# Reviewing a helical minibinder against a sigma-70 region 2 domain

Target, an RNA polymerase sigma-70 region 2 domain-containing protein from Bacteroidota (possibly just one domain of it): MSFIKLYPLSVKRLSDEEIVAGLRKRDNRVLQYIYKNSFTPVKQLILHNGGSETDAEDIFQEALIVVFKKLRDEPDFKLNAAFSTYIYSIARLLWLKHLRQIKKIEIDPLNRDMEERIEFEEPSPVEDKDLRMAIYQRTLLKIPEDCQKILQLTAQDLSSSEIAEQLGFRSEGYVRKRRHFCKEYLVNKIKDDPDYQAMFTD

Starting binder, 73 residues long: MRISYMEFLARFLSYWMELWRQIDEIRASGDRSREARERLRELYRQVREAERSYERTRREYRREREREERRRR

In silico complex, binder last:
């Protein structure tokens, strides 16, 4: 059983083409889908680089407006990458621009906004969340099937007793012990992934 | 609060995109009459005003949220 089959419960996934078409139609369901599925990487970027959650919401909305202007100006526009990657790159550029404006203000000793100085740092391996998620997802498919189920239900915030009941295990104690083994097995398999190893070669 | 931001964005996008739809309709029609040129000029003015109004309101929302965050710290 693949990770993809365990994750499609009541959540409908939209293709990149469906997302673009929905944006052109001003479909609020597509806007909510985008926020649910694309905001977290942007939020993490902003929080890691000295921003607040309010900053992250502001930047994400500004990025959405940039996307809408692009779609309006280019009727034949097509994505060359996943939509989440596209809007993340826009948000990153917008935040970098914001940080440079703050640094300019911080050079002026008469500006009381100097307390808001923020230094931009390039993403660390932790900040490369899309790559880490991709490594996790493909590696999950390589571990024992019961491990796949236990870890996926854990990611959905089910307790050990709920996991035991749903998967037909006799006790939550078994689930806790098995989950610990599954996590260690997964970590070892992740360390074998070439993209993971590349993260540590600067 | 987060819902308020999404409703504000959705309202702006709905209005802004409708203005551009009307502009594109007139341009595609090929109508070059004085009435069409005046309509286009007015639509472009409304686009610029909508964008300015959105930016003002967005800055106000940001400042209010920042004040709330400082008070809660």
């Amino acid at each position: 059983m693949s990770f993809i089959k365990l994750y499609p419960l009541s959540v409908k996934r939209l293709s990149d083409e469906e997302i673009v078409a929905g944006l052109r139609k001003r479909d609020n369901r597509v806007l909510q889908y985008i926020y649910k599925n694309s905001f977290t990487p942007v939020k993490q970027l902003i929080l890691h680089n000295g921003g607040s959650e309010t900053d992250a919401e502001d930047i994400f909305q500004e990025a959405l407006i940039v996307v809408f202007k692009k779609l309006r100006d280019e009727p034949d526009f097509k994505l060359n990458a996943a939509f989440s990657t596209y809007i993340y790159s826009i948000a990153r550029l917008l935040w970098l621009k914001h940080l440079r404006q703050i640094k300019k203000i911080e050079i002026d000793p008469l500006n009381r906004d100097m307390e808001e100085r923020i230094e931009f740092e390039e993403p660390s391996p932790v900040e490369d969340k899309d790559l880490r998620m991709a490594i996790y997802q493909r590696t999950l498919l390589k571990i024992p099937e019961d491990c796949q189920k236990i870890l996926q239900l854990t990611a959905q915030d089910l307790s050990s007793s709920e996991i035991a009941e749903q998967l037909g295990f006799r006790s939550e104690g078994y689930v806790r012990k098995r989950r610990h083994f599954c996590k260690e097995y997964l970590v070892n398999k992740i360390k074998d992934d070439p993209d993971y190893q590349a993260m540590f070669t600067d | 609060m987060r819902i308020s931001y999404m409703e504000f964005l959705a309202r702006f996008l709905s209005y802004w995109m409708e203005l551009w739809r009307q502009i594109d309709e007139i341009r595609a029609s090929g109508d070059r009459s004085r009435e069409a040129r005046e309509r286009l000029r007015e639509l472009y003015r409304q686009v610029r005003e909508a964008e300015r109004s959105y930016e003002r309101t967005r800055r106000e929302y940001r400042r209010e949220r920042e004040r709330e965050e400082r008070r809660r710290r």

The site on the target is mostly helical. Its hydrophobic residues include L31, Y35, F39, F60, L64, I65 and F68. It also has an acidic patch (D55, E57 and D58, near the polar T54 and Q61) and a basic one (K69, R72 and the loop residue R26).

All structures here are computed, and the effects on binding are estimates that no experiment has checked. Each variant is built on and compared with the working design, the best so far. At first this is the starting binder, which has no reliable placement on the target.

## L13I/R65H

With L13I in the binder's first helix and R65H in its second, predicted binding is essentially unchanged. One mutation reshapes a hydrophobic side chain and the other removes most of a positive charge. The binder still finds no definite position, and neither is kept.

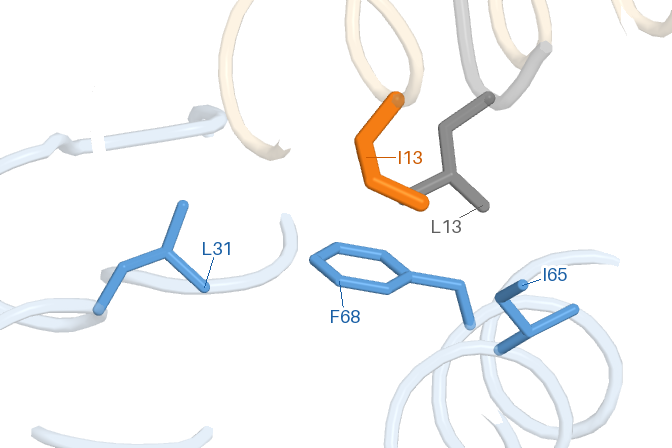
L13I with target L31, I65 and F68, showing the old side chain in gray, the new one in orange and target residues in blue. Here and below, any dashes link polar atoms that lie close in one sampled model; the text counts only contacts that most of the models share.

## E18Q/R21E/R58G/R65E

E18Q/R21E/R58G/R65E is predicted to impair binding and is set aside. It makes the binder more negative and puts a glycine, which tends to destabilize helices, into helix 2. Either could matter, but there are no trustworthy contacts to check.

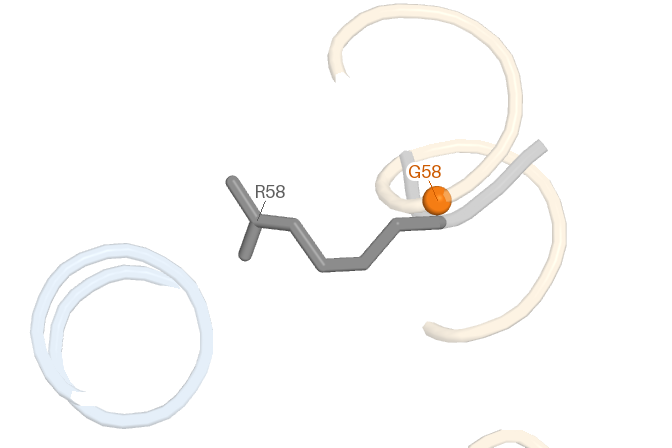
R58G, with the old binder overlaid on the new pose and no target residue near enough to draw.

## F12I/R62M

Predicted binding is reduced by F12I/R62M, so the starting binder stays. Helix 1 loses an aromatic ring and helix 2 a positive charge, but the placement is too uncertain to tie the result to either.

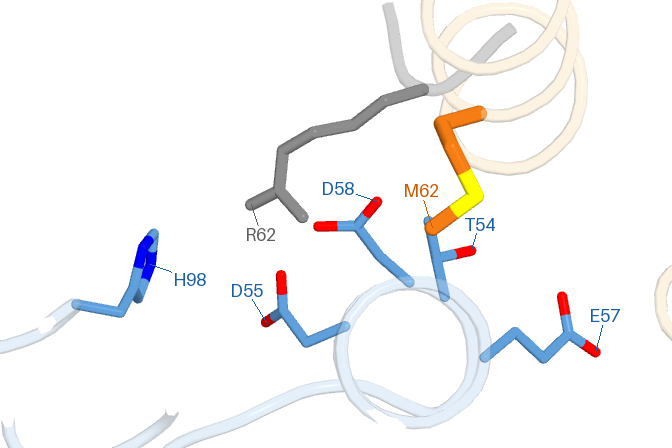
R62M with target T54, D55, E57, D58 and H98.

## L13W/W16Q

L13W/W16Q is predicted to diminish binding and is dropped. It effectively moves a tryptophan one turn back along helix 1, leaving a polar side chain in its place. No dependable interface is available to explain the decline.

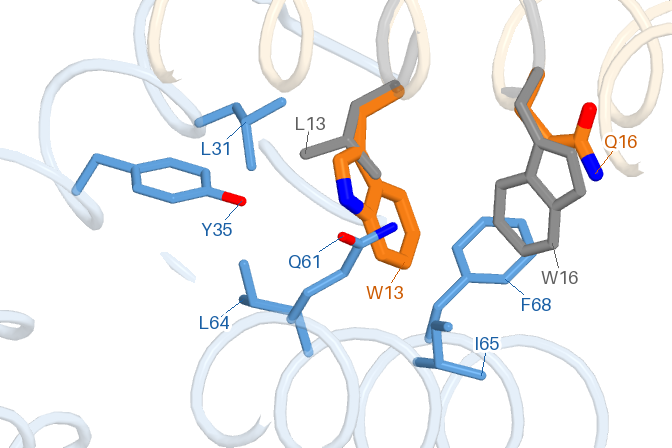
L13W/W16Q with target L31, Y35, Q61, L64, I65 and F68, the old binder overlaid on the new pose.

## R2Y/L9I/W20Y/Y54W

For R2Y/L9I/W20Y/Y54W, predicted binding is reduced. The variant removes a charge from the N-terminal loop, adds a β-branched residue to helix 1 and exchanges aromatics in both helices. The binding mode remains unresolved, as does the cause, and none of these mutations is retained.

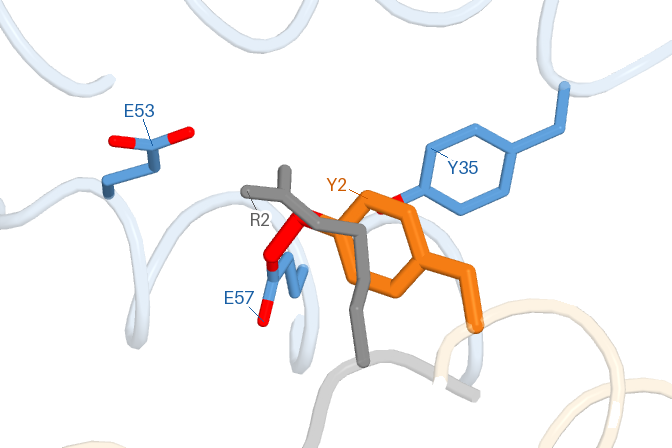
R2Y with target Y35, E53 and E57.

## Y5E/R21K/Y54F/E66L

The combination Y5E/R21K/Y54F/E66L is predicted to impair binding. R21K and Y54F are conservative, while Y5E adds an acid to helix 1 and E66L removes one from helix 2. Without credible contacts their effects cannot be traced, and the starting binder remains the working design.

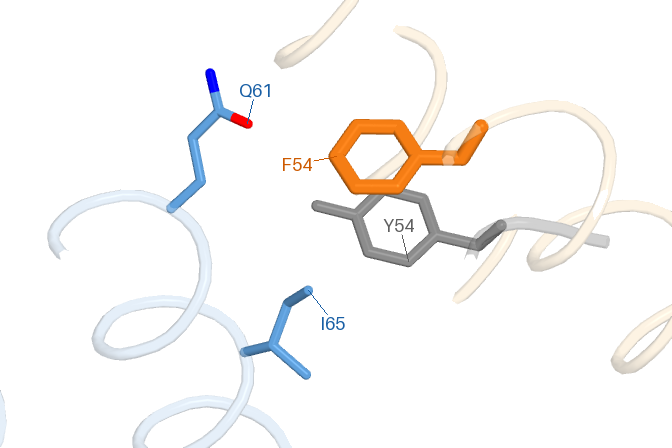
Y54F with target Q61 and I65.

## S14M/E69W

S14M/E69W is predicted to boost binding greatly and becomes the working design. The binder now takes a well-defined position, with M14 in helix 1 resting against target N28 and L31. W69, in helix 2, makes no lasting contact with the target.

Methionine is longer and more hydrophobic than serine, so reaching target L31 may help seat the helix. The mutations arrive together, however, and an indirect contribution from W69 cannot be excluded.

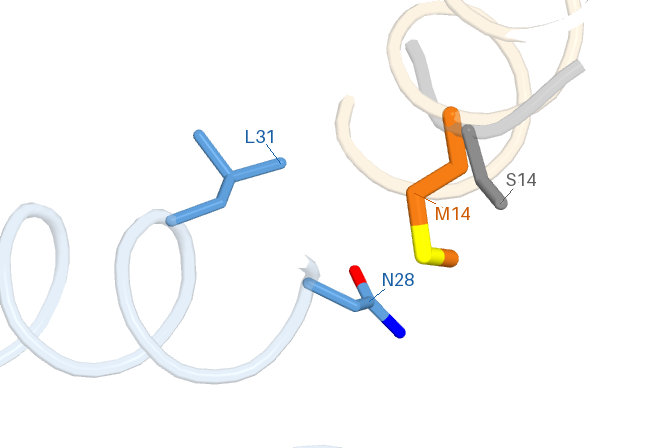
S14M with target N28 and L31, the old binder overlaid on the new pose.

## E7S/L9D

Predicted binding is sharply reduced by E7S/L9D, which is discarded. In the working design, E7 has no consistent partner on the target, whereas L9 lies against target E57 and Q61 and makes a backbone hydrogen bond to Q61. After these helix 1 mutations, the binder can no longer be placed reliably. Repulsion between D9 and the acidic patch is a plausible cause, although E7S is not tested separately.

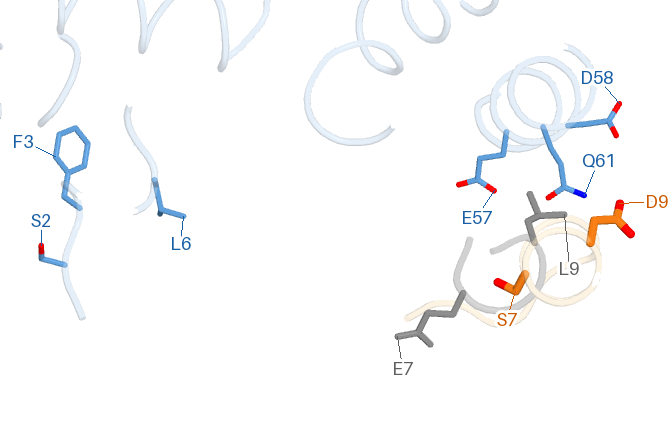
E7S/L9D with target residues including E57, D58 and Q61.

## M6L/W20D/A28N/R52E

M6L/W20D/A28N/R52E leaves predicted binding about the same and is not adopted. In helix 1, L6 touches target Y35 and E57 just as M6 does. Where W20 leans on target R72, D20 forms salt bridges with R26 and R72 and touches F68. Binder L13 also picks up target I65, while positions 28 and 52 stay out of steady contact.

The new charge pairing looks favorable, so the contacts do not explain the flat result. Gains and losses among the mutations may cancel.

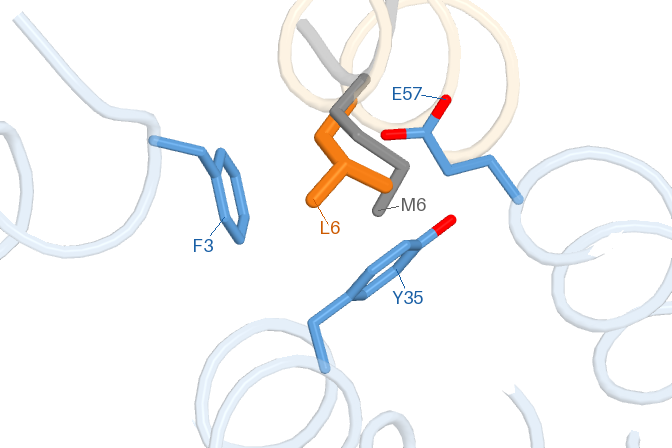
M6L with target F3, Y35 and E57.

## L9Q

On its own, L9Q is predicted to improve binding by a large margin, and it is carried forward. Like leucine, glutamine sits against target Q61 and makes the backbone hydrogen bond to it. It also hydrogen bonds to target D58 and the backbone of E57. In helix 2, binder R58 now meets target D58 and binder Y61 meets T54, while binder R65 loses its hydrogen bond to T54.

This part of the site appears to suit a neutral amide, which can donate hydrogen bonds to oxygens that leucine can only cover.

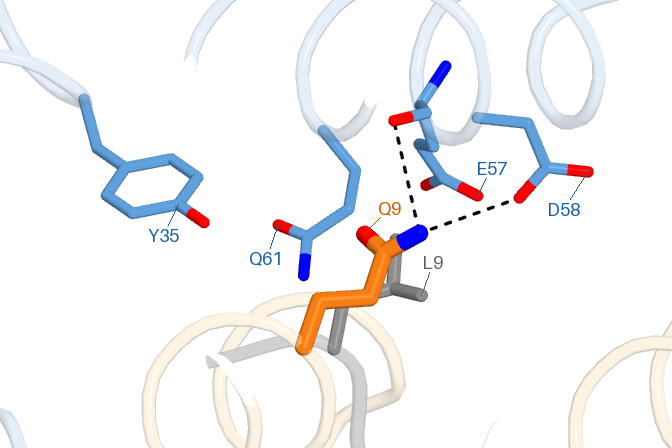
L9Q with target Y35, E57, D58 and Q61.

## M14S/W20D/E55Q/W69E

Predicted binding is improved by M14S/W20D/E55Q/W69E, which becomes the working design. S14 trades methionine's packing against target R26, N28 and L31 for a hydrogen bond to N28. D20 replaces tryptophan's contact with target R72 by salt bridges to R26 and R72, and also touches F68. Binder positions 55 and 69 have no steady contacts before or after.

Elsewhere, binder M6 reaches target F60 and binder Y61 hydrogen bonds to E57. Binder W16 loses contact with target I65, and binder D24 loses its salt bridge to R72.

D20 is a tempting explanation, but it is not isolated here, and the earlier variant containing it shows no net gain. Positions 14 and 69 are back to their starting residues, so M14 and W69 are not needed to hold the modeled pose in this background.

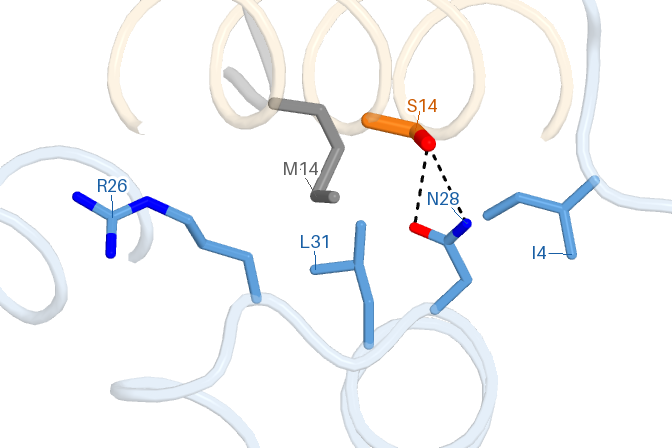
M14S with target I4, R26, N28 and L31.

## D20Y

D20Y is predicted to diminish binding, so aspartate stays. Tyrosine lies against target F68 and R72 but cannot make aspartate's salt bridges to R26 and R72. Binder W16 regains target I65 and binder D24 pairs with R72 again, without making up the difference. This single mutation suggests that the basic patch is better served by a negative charge than by an aromatic ring.

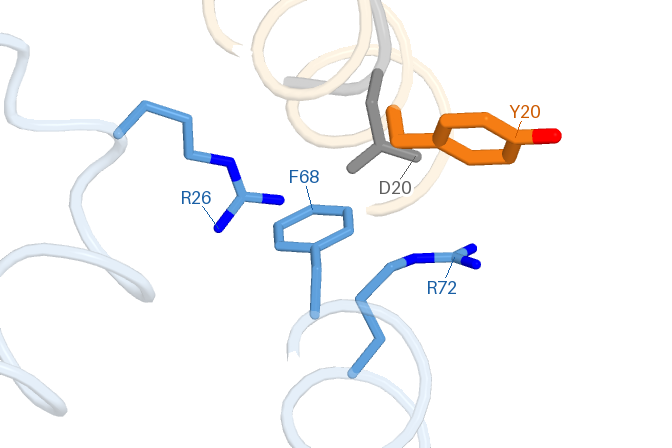
D20Y with target R26, F68 and R72.

## Q9E

With Q9E, predicted binding is greatly reduced, and glutamine is retained. Glutamate still touches and hydrogen bonds to target Q61, but it loses the bonds to D58 and the E57 backbone and puts its negative charge close to D58. Binder M6, A10 and Y61 lose their packing against target F60, Y35 and T54, respectively. Binder M17 gains contact with L31, and binder R65 a hydrogen bond to T54.

Glutamine and glutamate have nearly the same shape, so the likely cause is chemical: a hydrogen bond donor becomes a group that the acidic patch repels.

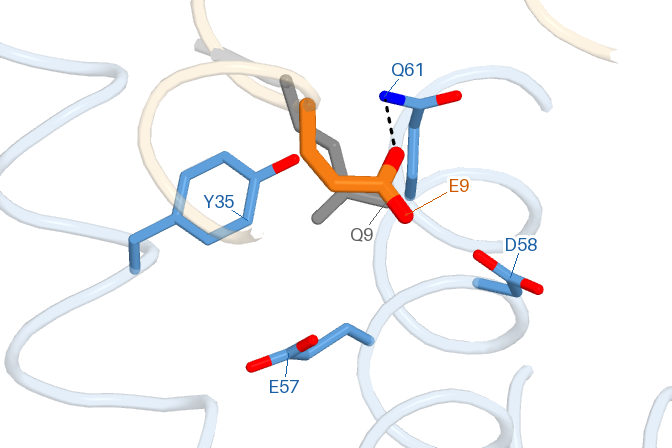
Q9E with target Y35, E57, D58 and Q61.

## M6L/Q9N/Y15R/T57E

M6L/Q9N/Y15R/T57E is predicted to impair binding severely and is not kept. M6 contacts target Y35, F39, E57 and F60, whereas L6 reaches only Y35. N9 touches target Y35 and Q61 and keeps the backbone bond to Q61, but lacks glutamine's bonds to E57 and D58. Binder positions 15 and 57 remain without steady contacts.

Binder Y61 also lets go of target T54 and E57, and binder M17 loses its backbone bond to R26 while gaining L31. Asparagine may be too short to place its amide as glutamine does, and leucine may lack methionine's reach, but their shares of the loss cannot be separated.

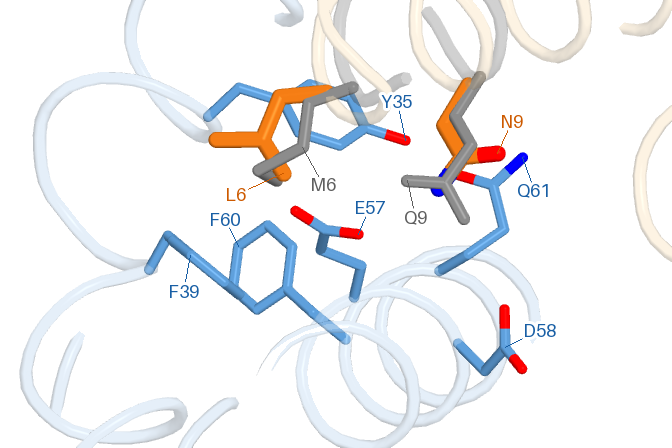
M6L/Q9N with target Y35, F39, E57, D58, F60 and Q61.

## M17F

Predicted binding falls steeply with M17F, and the working design stands. In helix 1, M17 rests against target R26 and F68 and makes a backbone hydrogen bond to R26. Phenylalanine keeps that packing and adds L31, but the hydrogen bond disappears.

Farther away, binder M6 loses target F60, A10 loses Y35, and Y61 loses its bond to E57. Binder Y5 gains target T54 and D58, and binder Y54 bonds to Q61. Such scattered changes suggest that the rigid ring shifts how the whole binder sits.

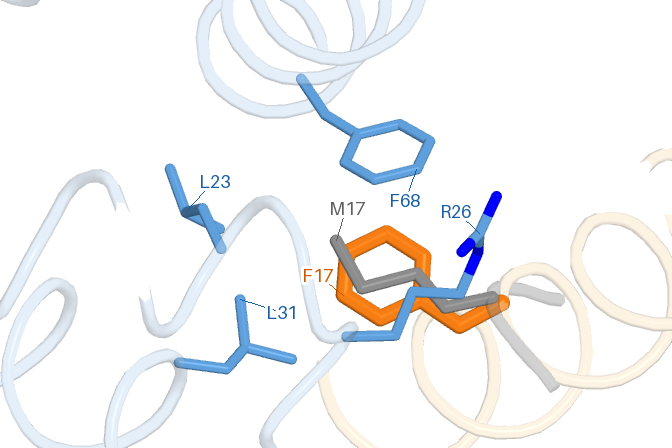
M17F with target L23, R26, L31 and F68.

## M17I

M17I is predicted to diminish binding, though less than M17F, and methionine stays. Isoleucine likewise touches target R26, L31 and F68 without the backbone bond to R26, and binder L13 loses its own contact with L31. Both replacements are hydrophobic, so methionine's advantage may lie in a flexible, unbranched chain that fits while leaving that bond intact.

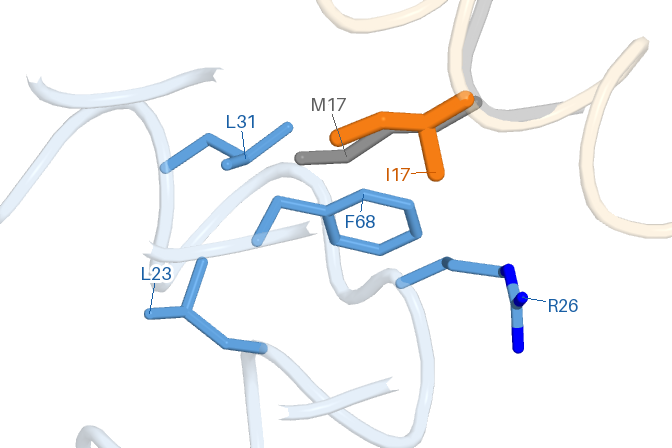
M17I with target L23, R26, L31 and F68.

## The final design: L9Q/W20D/E55Q

The best design overall comes from the M14S/W20D/E55Q/W69E variant: MRISYMEFQARFLSYWMELDRQIDEIRASGDRSREARERLRELYRQVREAERSYQRTRREYRREREREERRRR

It differs from the start only by L9Q/W20D/E55Q, yet its predicted binding is far better and its interface is modeled with confidence.

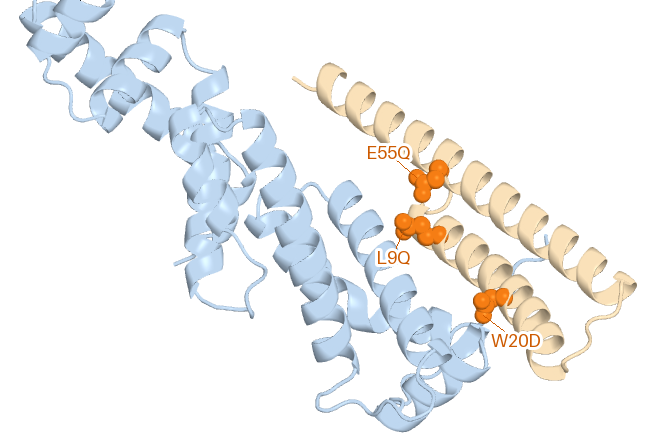
The final complex, with the target in pale blue, the binder in pale orange and side chains that differ from the start as orange spheres.

## What this target wants from a binder

The predictions favor a helix that covers the hydrophobic surface and matches each charged patch. Binder M6 lies against target Y35, F39 and F60, A10 against Y35, L13 against L31, L64 and I65, and W16 and M17 against F68. Methionine is preferred to phenylalanine or isoleucine at position 17. The case for methionine at 6 is less certain, since leucine appears only alongside other mutations. Serine suffices at 14 in the final background.

At the acidic patch, the predictions favor a neutral donor of glutamine's length at binder position 9. Binder Y5 adds a hydrogen bond to target D58. From helix 2, R58 pairs with target D58, R62 with D55 and D58, and Y61 bonds to E57, though none of these is tested alone. At the basic patch, aspartate is favored at binder position 20, bridging target R26 and R72, with binder D24 also pairing with R26.

The predictions argue against an acid at position 9, probably against a shorter amide there, and against giving up D20 for an aromatic. Extra hydrophobic contact at 17 brings no predicted benefit where the backbone bond to target R26 is lost.